# Nanobody design against limonene-1,2-epoxide hydrolase

The target is a limonene-1,2-epoxide hydrolase from Actinomycetota, an enzyme that opens an epoxide ring with water. The binder is a 113-residue nanobody.

Target sequence: MASASDNEQLVRDMLSAWERRDSRFILEHLTEDAVYHAVPLRPVIGKAALTPWVTSFEDVAPGRLEVRNQVAGGDVVMNERTDHITIEGTEVSLAICAVFEIEEGRIRAWREYFDLAGLRASLP

Starting nanobody: QVQLQESGGGLVQAGGSLRLSCAASGNTLSTYAFGWYRQAPGKEREFVAAITSTGRQYYADSVKGRFTISRDNAKNTVYLQMNSLKPEDTAVYYCASFLGLYWGQGTQVTVSS

Structure prediction before any mutation:
């Protein structure tokens, strides 16, 4: 049984893997039925649907995911971050609050809350 | 701000072919990743195919070998060539930016036996 400390470390490792474009690590730590949900948008359901999405970031310049706060309790981890990333050719700094639900060392749900209207206004 | 418009849907007999188009306006297509999704009545919207800004192509297992995604940056258009169509391919097909920031209105594809 994974501890809250183990779950907290998993989330940090996942964010680090995103920064390194390590798609294999990311995919290995998602459950088969994992749901990624940028909450203002439609969710992406299942690892099969997520795979091309995850691997497409190998084609994009590395970003930096700056964690301000992270807390864990039980199988849930939450963090507050600023993501310094490139979206459609534009560099943005996006404030995110995220929730991760973890099942036996793999992420089953990954929800991200952010200001979609603000993001769209910053894109060309 | 990108606007997406699908076209090319219709009625076709099983074994036939259709070519869907997704015209993008607003920004230059070359900086966008795009995907095709479909939704049959009573079912969840499902991934069909994606093409990245660098041209890498991805397909759902159910369409591999039958569907081909491509892009023409000069025309700001993404295409889905659908061959060997089956009745189970019947759905509304949606073009979307890869992250779901923009969606088209959808185009109906109906495959009759």
């Amino acid at each position: 049984m994974a501890s809250a400390s183990d779950n907290e470390q998993l989330v940090r490792d996942m964010l680090s893997a995103w920064e390194r474009r390590d798609s294999r690590f990311i995919l290995e730590h998602l459950t088969e039925d994992a749901v990624y949900h940028a909450v203002p948008l439609r969710p992406v359901i299942g690892k099969a649907a997520l795979t091309p999405w995850v691997t497409s970031f190998e084609d994009v310049a590395p970003g930096r995911l700056e964690v301000r706060n992270q807390v864990a309790g039980g199988d849930v981890v939450m963090n507050e971050r600023t993501d310094h990333i490139t979206i459609e050719g534009t560099e943005v700094s996006l404030a995110i609050c995220a929730v991760f639900e973890i099942e036996e060392g793999r992420i089953r749900a990954w929800r991200e809350y952010f200001d979609l209207a603000g993001l769209r206004a910053s894109l060309p | 701000q990108v606007q997406l418009q699908e076209s090319g849907g219709g009625l076709v007999q099983a074994g036939g072919s259709l070519r869907l188009s997704c015209a993008a306006s607003g920004n230059t297509l070359s900086t966008y990743a795009f995907g095709w999704y479909r939704q049959a009545p009573g079912k969840e919207r499902e991934f069909v195919a994606a093409i990245t800004s660098t041209g890498r192509q991805y397909y759902a297992d159910s369409v591999k070998g039958r569907f081909t995604i491509s892009r023409d940056n000069a025309k700001n258009t993404v295409y889905l060539q659908m061959n060997s169509l089956k009745p189970e391919d019947t759905a509304v097909y949606y073009c979307a930016s890869f992250l779901g920031l923009y969606w088209g209105q959808g185009t109906q594809v109906t495959v009759s036996s």

The site spans a helical stretch of the target from Ala48 to Asp59, loops carrying Leu41, Arg42 and Glu88, and the C-terminal region around Arg120. Numbering is sequential along each chain and follows no antibody scheme. All structures and binding outcomes here are computed predictions, not measurements. Each trial changes the parent, meaning the best nanobody so far, and is compared with it.

## Trial 1: Tyr58Leu, Leu99Phe, Leu101Asn

Note on Tyr58Leu, Leu99Phe and Leu101Asn: together they greatly weaken predicted affinity. In the parent, CDR2 Tyr58 rests against target Pro52 and Thr55 and hydrogen-bonds to the latter. In CDR3, Leu99 meets target Trp53 and Phe57, and the Leu101 backbone hydrogen-bonds to target Arg120. The variant cannot be placed reliably, so no single change can be blamed. The parent stays.

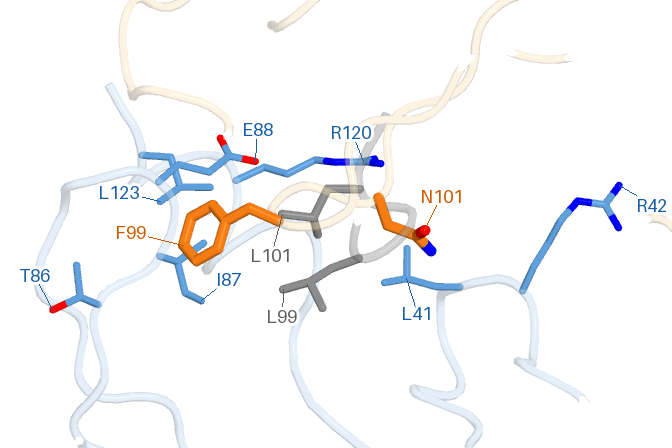
Leu101Asn and Leu99Phe, laid onto the parent's pose near target Leu41, Ile87, Glu88 and Arg120, with old side chains gray, new ones orange and target residues blue. Only one of the repeated predictions is pictured each time, with dashes for its possible hydrogen bonds; only those that persist from model to model count as bonds in the text.

## Trial 2: Tyr58Val, Leu101Ile

Tyr58Val with Leu101Ile in the binding region disfavors predicted binding. Val58 still reaches target Pro52 but loses both the packing and the hydrogen bond with target Thr55, while Ile101 keeps the backbone bond to target Arg120. Valine may be too short to cover the helix as a ring does, though the changes are not separated. Neither is kept.

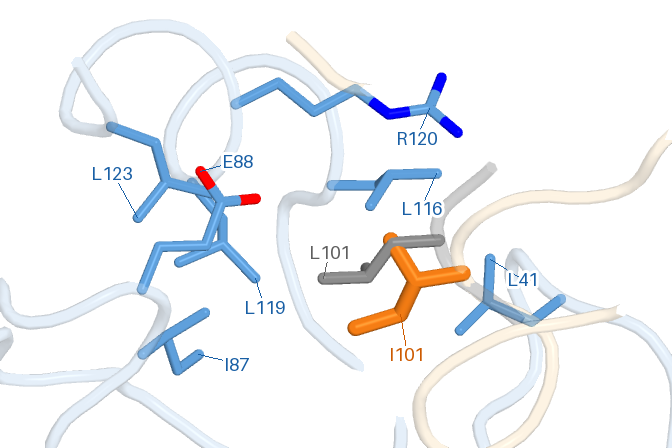
Leu101Ile among target Leu41, Ile87, Leu119 and Arg120.

## Trial 3: Ser53Ile

The Ser53Ile mutation leaves predicted affinity about the same. CDR2 Ser53 has no lasting target contact. Isoleucine gains one with target Asp59, but binder Leu99 loses target Phe57, and the two effects may cancel. The parent stays.

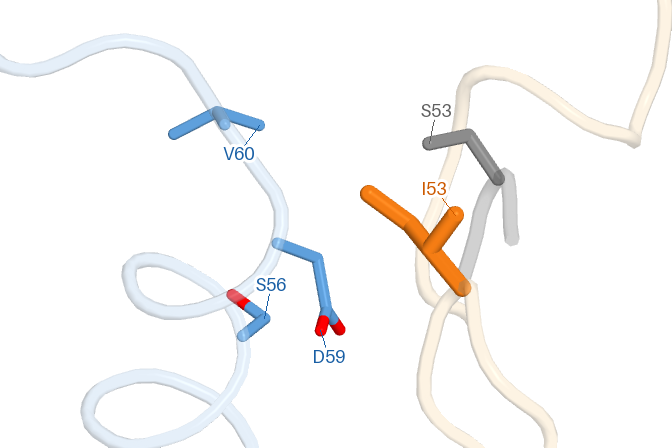
Ser53Ile beside target Ser56, Asp59 and Val60.

## Trial 4: Arg56Asn, Tyr58Met

For Arg56Asn with Tyr58Met, the model expects binding to fall. CDR2 Arg56 forms salt bridges with target Glu58 and Asp59, which neutral asparagine cannot do, and flexible methionine replaces the ring lying on target Pro52 and Thr55. Either loss could matter, but the variant has no dependable pose to inspect. Both changes are dropped.

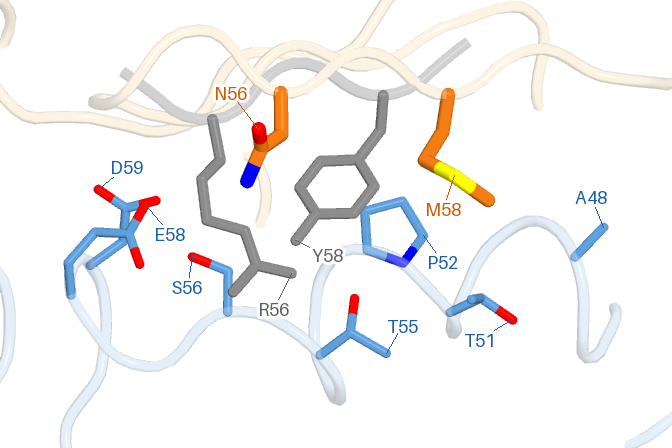
Tyr58Met and Arg56Asn near target Pro52, Thr55, Glu58 and Asp59.

## Trial 5: Tyr58Asn, Gly100Tyr, Tyr102Lys

Tyr58Asn, Gly100Tyr and Tyr102Lys are evaluated together, and the prediction is strongly unfavorable. In the parent's CDR3, Gly100 only grazes target Leu41, and Tyr102 brushes target Glu88 and Leu123. The variant finds no convincing pose. Losing the ring at binder position 58 or crowding the loop at 100 could be responsible. The parent stays.

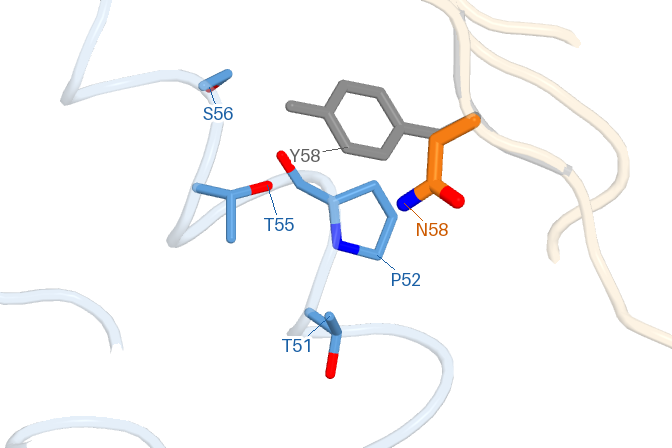
Tyr58Asn, laid onto the parent's pose beside target Thr51, Pro52, Thr55 and Ser56.

## Trial 6: Tyr32Ile, Thr54Lys, Phe98Leu

Swapping in Tyr32Ile, Thr54Lys and Phe98Leu gives a stronger predicted binder. CDR1 Ile32 lies against target Glu88, as tyrosine does. CDR2 Lys54 keeps threonine's packing with target Asp59, though not its hydrogen bond. CDR3 Leu98 gives up target Pro52 but stays on target Trp53 and adds a backbone hydrogen bond to it, while binder Leu99 loses that tryptophan.

The smaller leucine may let the loop settle closer, and lysine's charge may suit the acidic end of the helix, but neither effect is isolated. All three changes enter the parent.

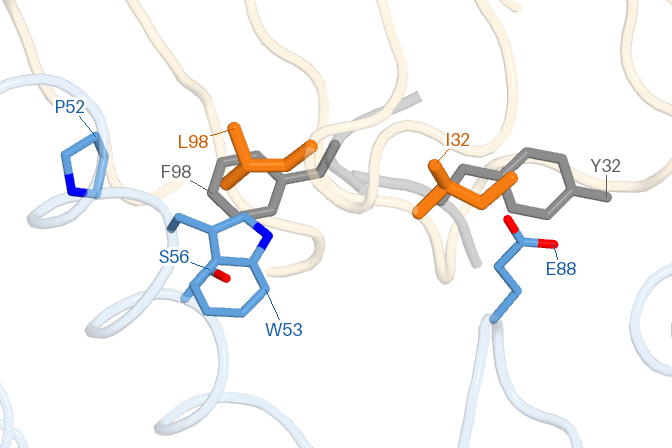
Phe98Leu and Tyr32Ile with target Pro52, Trp53, Ser56 and Glu88.

## Trial 7: Leu99Asn

Note on Leu99Asn: it improves predicted affinity. Leu99 leans on target Phe57, whereas asparagine only skims target Leu41, Trp53, Ile87 and Glu88. Binder Leu98 also loses its backbone bond to target Trp53. The contacts do not explain this gain, although it belongs to this change alone. Asn99 is carried forward.

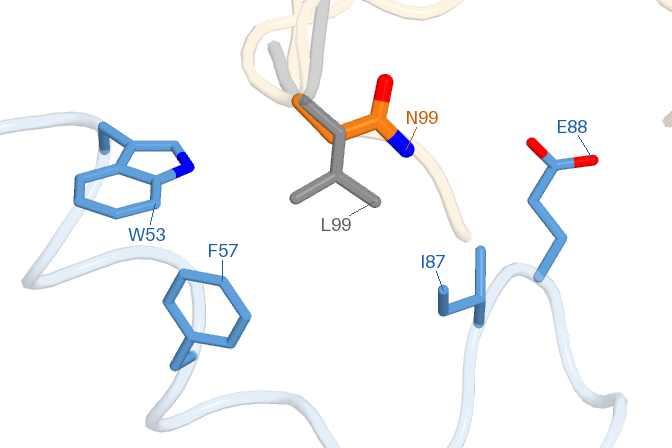
Leu99Asn near target Trp53, Phe57, Ile87 and Glu88.

## Trial 8: Ala33Asn, Thr52Trp

Ala33Asn in CDR1 with Thr52Trp in CDR2 disfavors predicted binding. Binder position 33 remains at the fringe of target Ser56. Trp52 extends threonine's contact with that serine to target Pro52 and Thr55, and binder Thr31 gains target Glu88.

However, binder Phe47 loses target Ala48, binder Ala50 loses target Pro52, and binder Ser53 loses a hydrogen bond that it makes to target Asp59 in this parent. The bulky indole may prop its neighbors away from the helix. Neither change is kept.

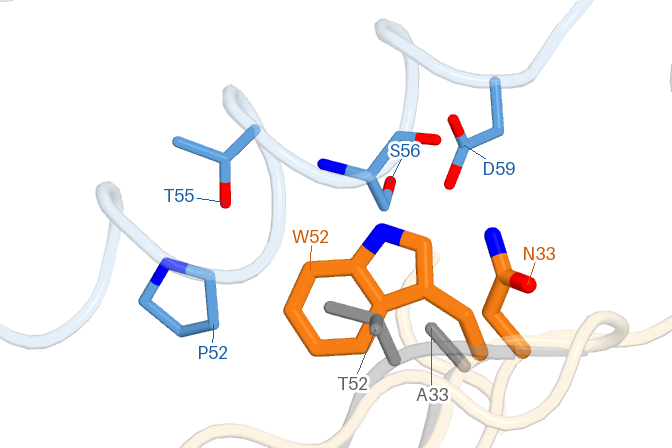
Thr52Trp and Ala33Asn against target Pro52, Thr55, Ser56 and Asp59.

## Trial 9: Thr52Glu, Tyr58Phe, Leu101Val

The Thr52Glu, Tyr58Phe and Leu101Val mutations together severely compromise predicted affinity. In the parent, Thr52 sits on target Ser56, Tyr58 covers target Thr51, Pro52 and Thr55, and Leu101 meets target Leu41 and bonds to target Arg120. The variant's placement is uncertain. Glutamate near target Asp59 could be repelled, and valine may fall short of target Leu41. The parent stays.

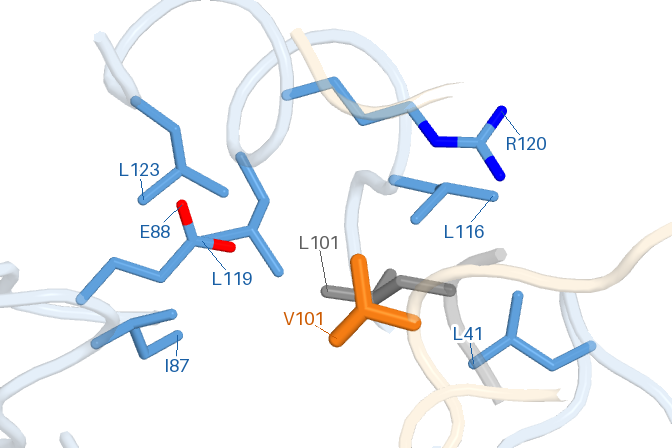
Leu101Val among target Leu41, Ile87, Leu119 and Arg120.

## Trial 10: Leu98Met, Leu101Trp

For Leu98Met with Leu101Trp, the model expects binding to fall sharply. Met98 keeps the contacts that leucine has in this parent, with target Pro52 and Trp53. Trp101 retains target Leu41 and reaches target Ile87, Phe114 and Leu119, but loses the backbone bond to target Arg120.

The pose shifts. Binder Asn99 gains target Trp53, while binder Gln1, Phe47 and Lys54 lose contacts with target Pro124, Pro52 and Asp59, respectively. Accommodating the large ring probably costs more across the interface than it gains locally. Both changes are dropped.

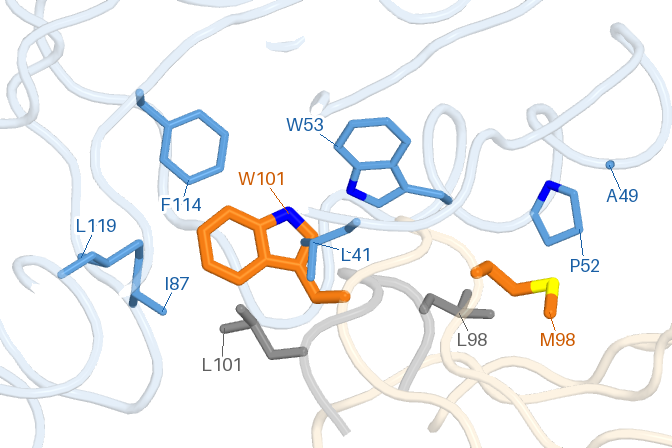
Leu101Trp and Leu98Met with target Leu41, Pro52, Trp53, Ile87, Phe114 and Leu119.

## Trial 11: Tyr58Lys, Gly100Ser, Leu101Gly

Tyr58Lys, Gly100Ser and Leu101Gly are evaluated together, and the predicted effect is highly unfavorable. The changes remove the ring on the target helix and the leucine against target Leu41, and add a side chain where Gly100 skirts that same residue. Lost nonpolar packing is a plausible cause, but no reliable pose confirms it. The parent stays.

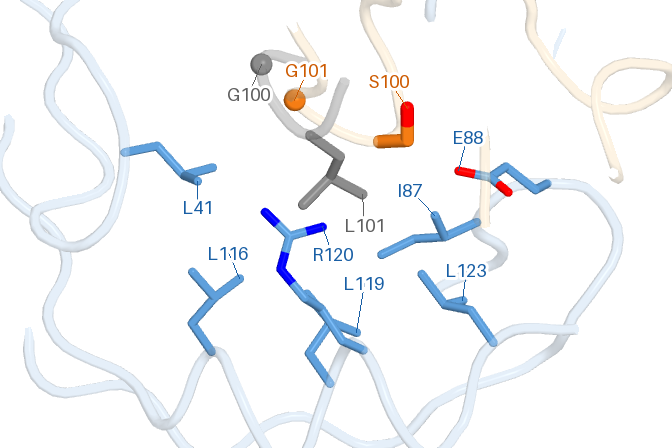
Leu101Gly and Gly100Ser, laid onto the parent's pose near target Leu41, Ile87 and Arg120.

## Trial 12: Ala33His, Arg56Asn, Tyr58Thr

Swapping in Ala33His, Arg56Asn and Tyr58Thr gives a much weaker predicted binder. His33 reaches target Asp59, and binder Thr28 gains target Glu88. Asn56 hydrogen-bonds to target Glu58, whereas this parent's arginine only grazes target Thr55. But Thr58 holds just target Pro52, losing target Thr51 and Thr55. The new contacts apparently cannot replace the ring's coverage. None of the changes is kept.

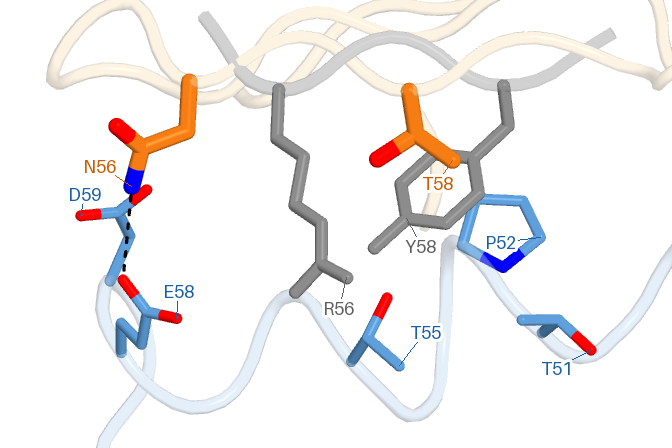
Tyr58Thr and Arg56Asn near target Thr51, Pro52, Thr55, Glu58 and Asp59.

## Trial 13: Arg56Lys, Tyr58Phe

Note on Arg56Lys with Tyr58Phe: the pair improves predicted affinity. Lys56 brushes target Thr55 as arginine does, and Phe58 covers the same target Thr51, Pro52 and Thr55 as tyrosine. These unchanged contacts do not explain the gain. They do suggest that the hydroxyl is dispensable, and that the loss in trial 9 owes more to the other changes there. Both changes enter the parent.

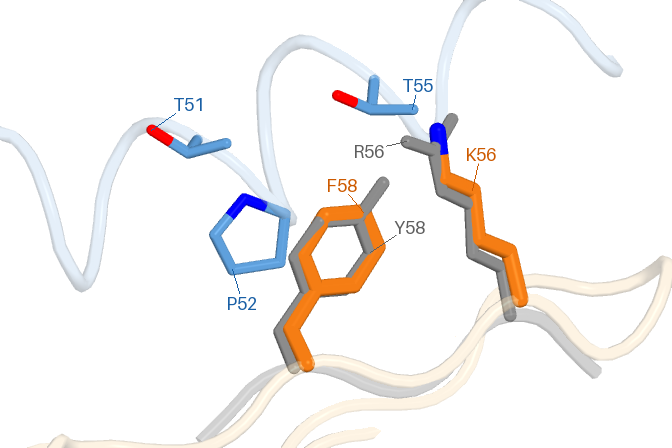
Tyr58Phe and Arg56Lys beside target Thr51, Pro52 and Thr55.

## Trial 14: Lys56Ser, Phe58Met, Asn99Ile

Lys56Ser, Phe58Met and Asn99Ile in the binding region strongly disfavor predicted binding. Ser56 gains a hydrogen bond to target Glu58, and Ile99 replaces asparagine's glancing contacts with packing against target Trp53 and Val60. Met58, however, keeps only target Pro52. Binder Gln1 loses its bond to target Arg120, and binder Thr52 and Lys54 lose packing with target Ser56 and Asp59. Losing the ring may again loosen CDR2, though it is not tested alone. The parent stays.

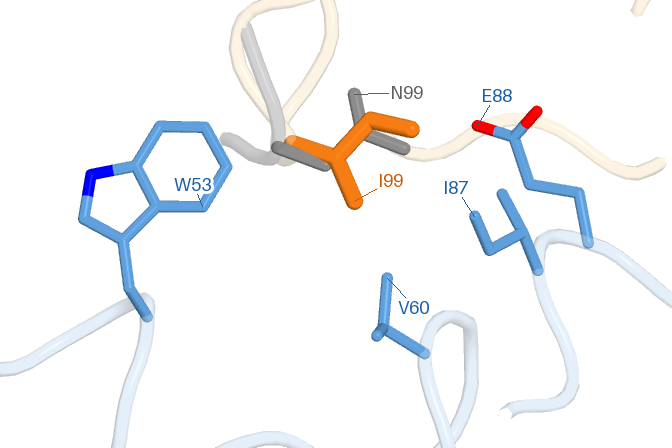
Asn99Ile near target Trp53, Val60, Ile87 and Glu88.

## Trial 15: Leu29Phe, Thr31Leu

The Leu29Phe and Thr31Leu mutations in CDR1 boost predicted affinity. Neither original residue has a lasting target contact, nor does Phe29. Leu31 now lies against target Glu88, joined by binder Ile32 and by binder Thr28, which also hydrogen-bonds to it. The loop appears to cradle the glutamate, with nonpolar groups along its side chain and a polar partner alongside. Phe29 may help shape the loop, so the credit is shared. Both changes are carried forward.

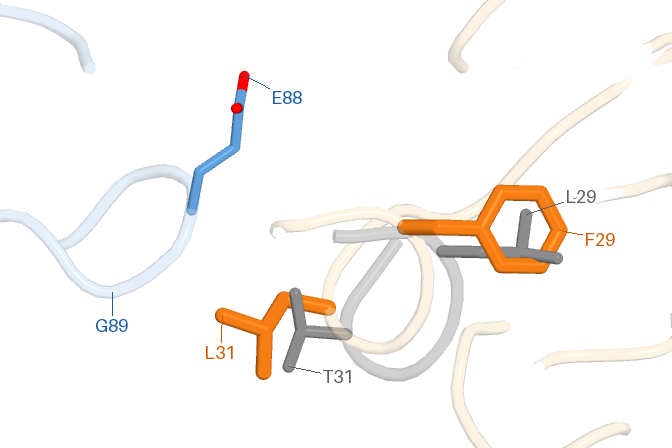
Thr31Leu and Leu29Phe near target Glu88 and Gly89.

## Trial 16: Lys56His, Tyr102Phe

For Lys56His with Tyr102Phe, the model expects binding to fall. His56 loses lysine's light touch on target Thr55. Phe102 still lies against target Glu88 but lacks the hydroxyl through which Tyr102 hydrogen-bonds to it in this parent. Binder Thr28 also lets go of that glutamate, and binder Lys54 loses a backbone bond to target Asp59. The hydroxyl may stabilize the cluster around the glutamate, though histidine could contribute to the loss. Neither change is kept.

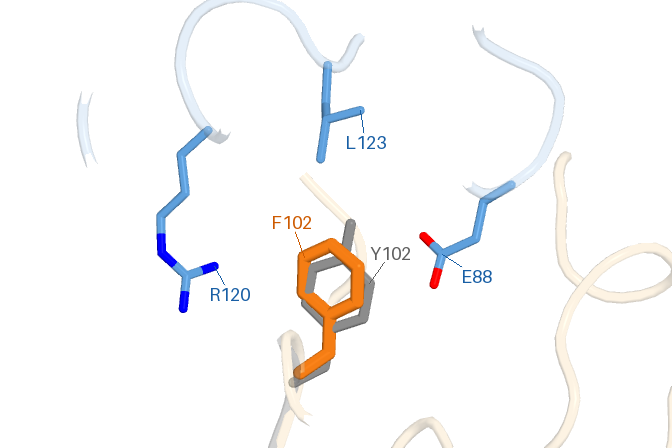
Tyr102Phe beside target Glu88, Arg120 and Leu123.

## Trial 17: Lys54Thr, Lys56Arg

Lys54Thr and Lys56Arg are evaluated together, and the prediction is neutral. Both restore starting residues. Thr54, like lysine, packs and hydrogen-bonds with target Asp59, and Arg56 exchanges a glancing contact with target Thr55 for a salt bridge to target Glu58. An exposed salt bridge competes with water, which may explain why it brings no clear gain. The parent stays.

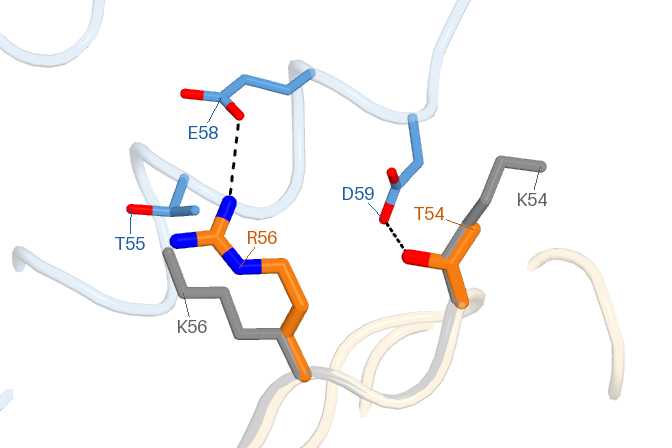
Lys54Thr and Lys56Arg near target Thr55, Glu58 and Asp59.

## The best design

The best design comes from trial 15. It has a confidently modelled interface and is predicted to bind far better than the start. It carries Leu29Phe, Thr31Leu, Tyr32Ile, Thr54Lys, Arg56Lys, Tyr58Phe, Phe98Leu and Leu99Asn.

Final nanobody: QVQLQESGGGLVQAGGSLRLSCAASGNTFSLIAFGWYRQAPGKEREFVAAITSKGKQFYADSVKGRFTISRDNAKNTVYLQMNSLKPEDTAVYYCASLNGLYWGQGTQVTVSS

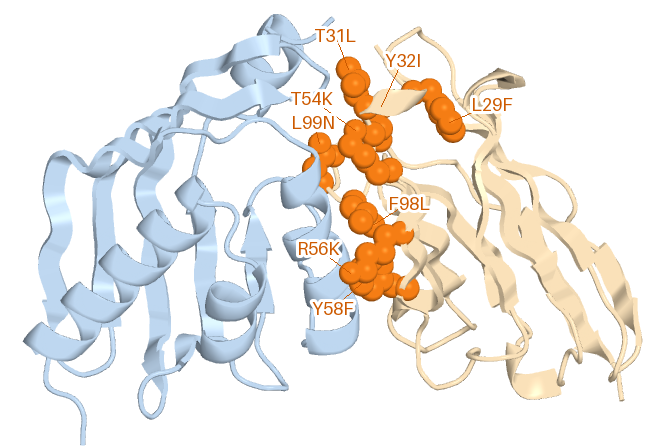
The final complex, with the target pale blue, the binder pale orange and side chains that differ from the start as orange spheres.

## What this target wants from a binder

The predictions favor close coverage of the target helix. An aromatic ring at binder position 58 spans target Thr51, Pro52 and Thr55, and every nonaromatic replacement fares worse, though always alongside other changes. Binder Phe47, Ala50 and Leu98 complete the cover around target Pro52 and Trp53.

The target's acidic residues favor hydrogen bonds backed by packing. Binder Thr52, Ser53 and Lys54 engage target Asp59, while binder Thr28 and Tyr102 bond to target Glu88, with aliphatic Leu31 and Ile32 alongside. Binder Gln1 and the Leu101 backbone hold target Arg120. Asparagine is favored over leucine at binder position 99 despite its light contacts, and the Thr54/Arg56 pair does about as well as two lysines.

The predictions argue against combinations that put bulk or negative charge at binder position 52, replace Gly100 or Leu101, or remove the Tyr102 hydroxyl. Extra contacts at one position are a poor trade when they cost contacts across the rest of the site.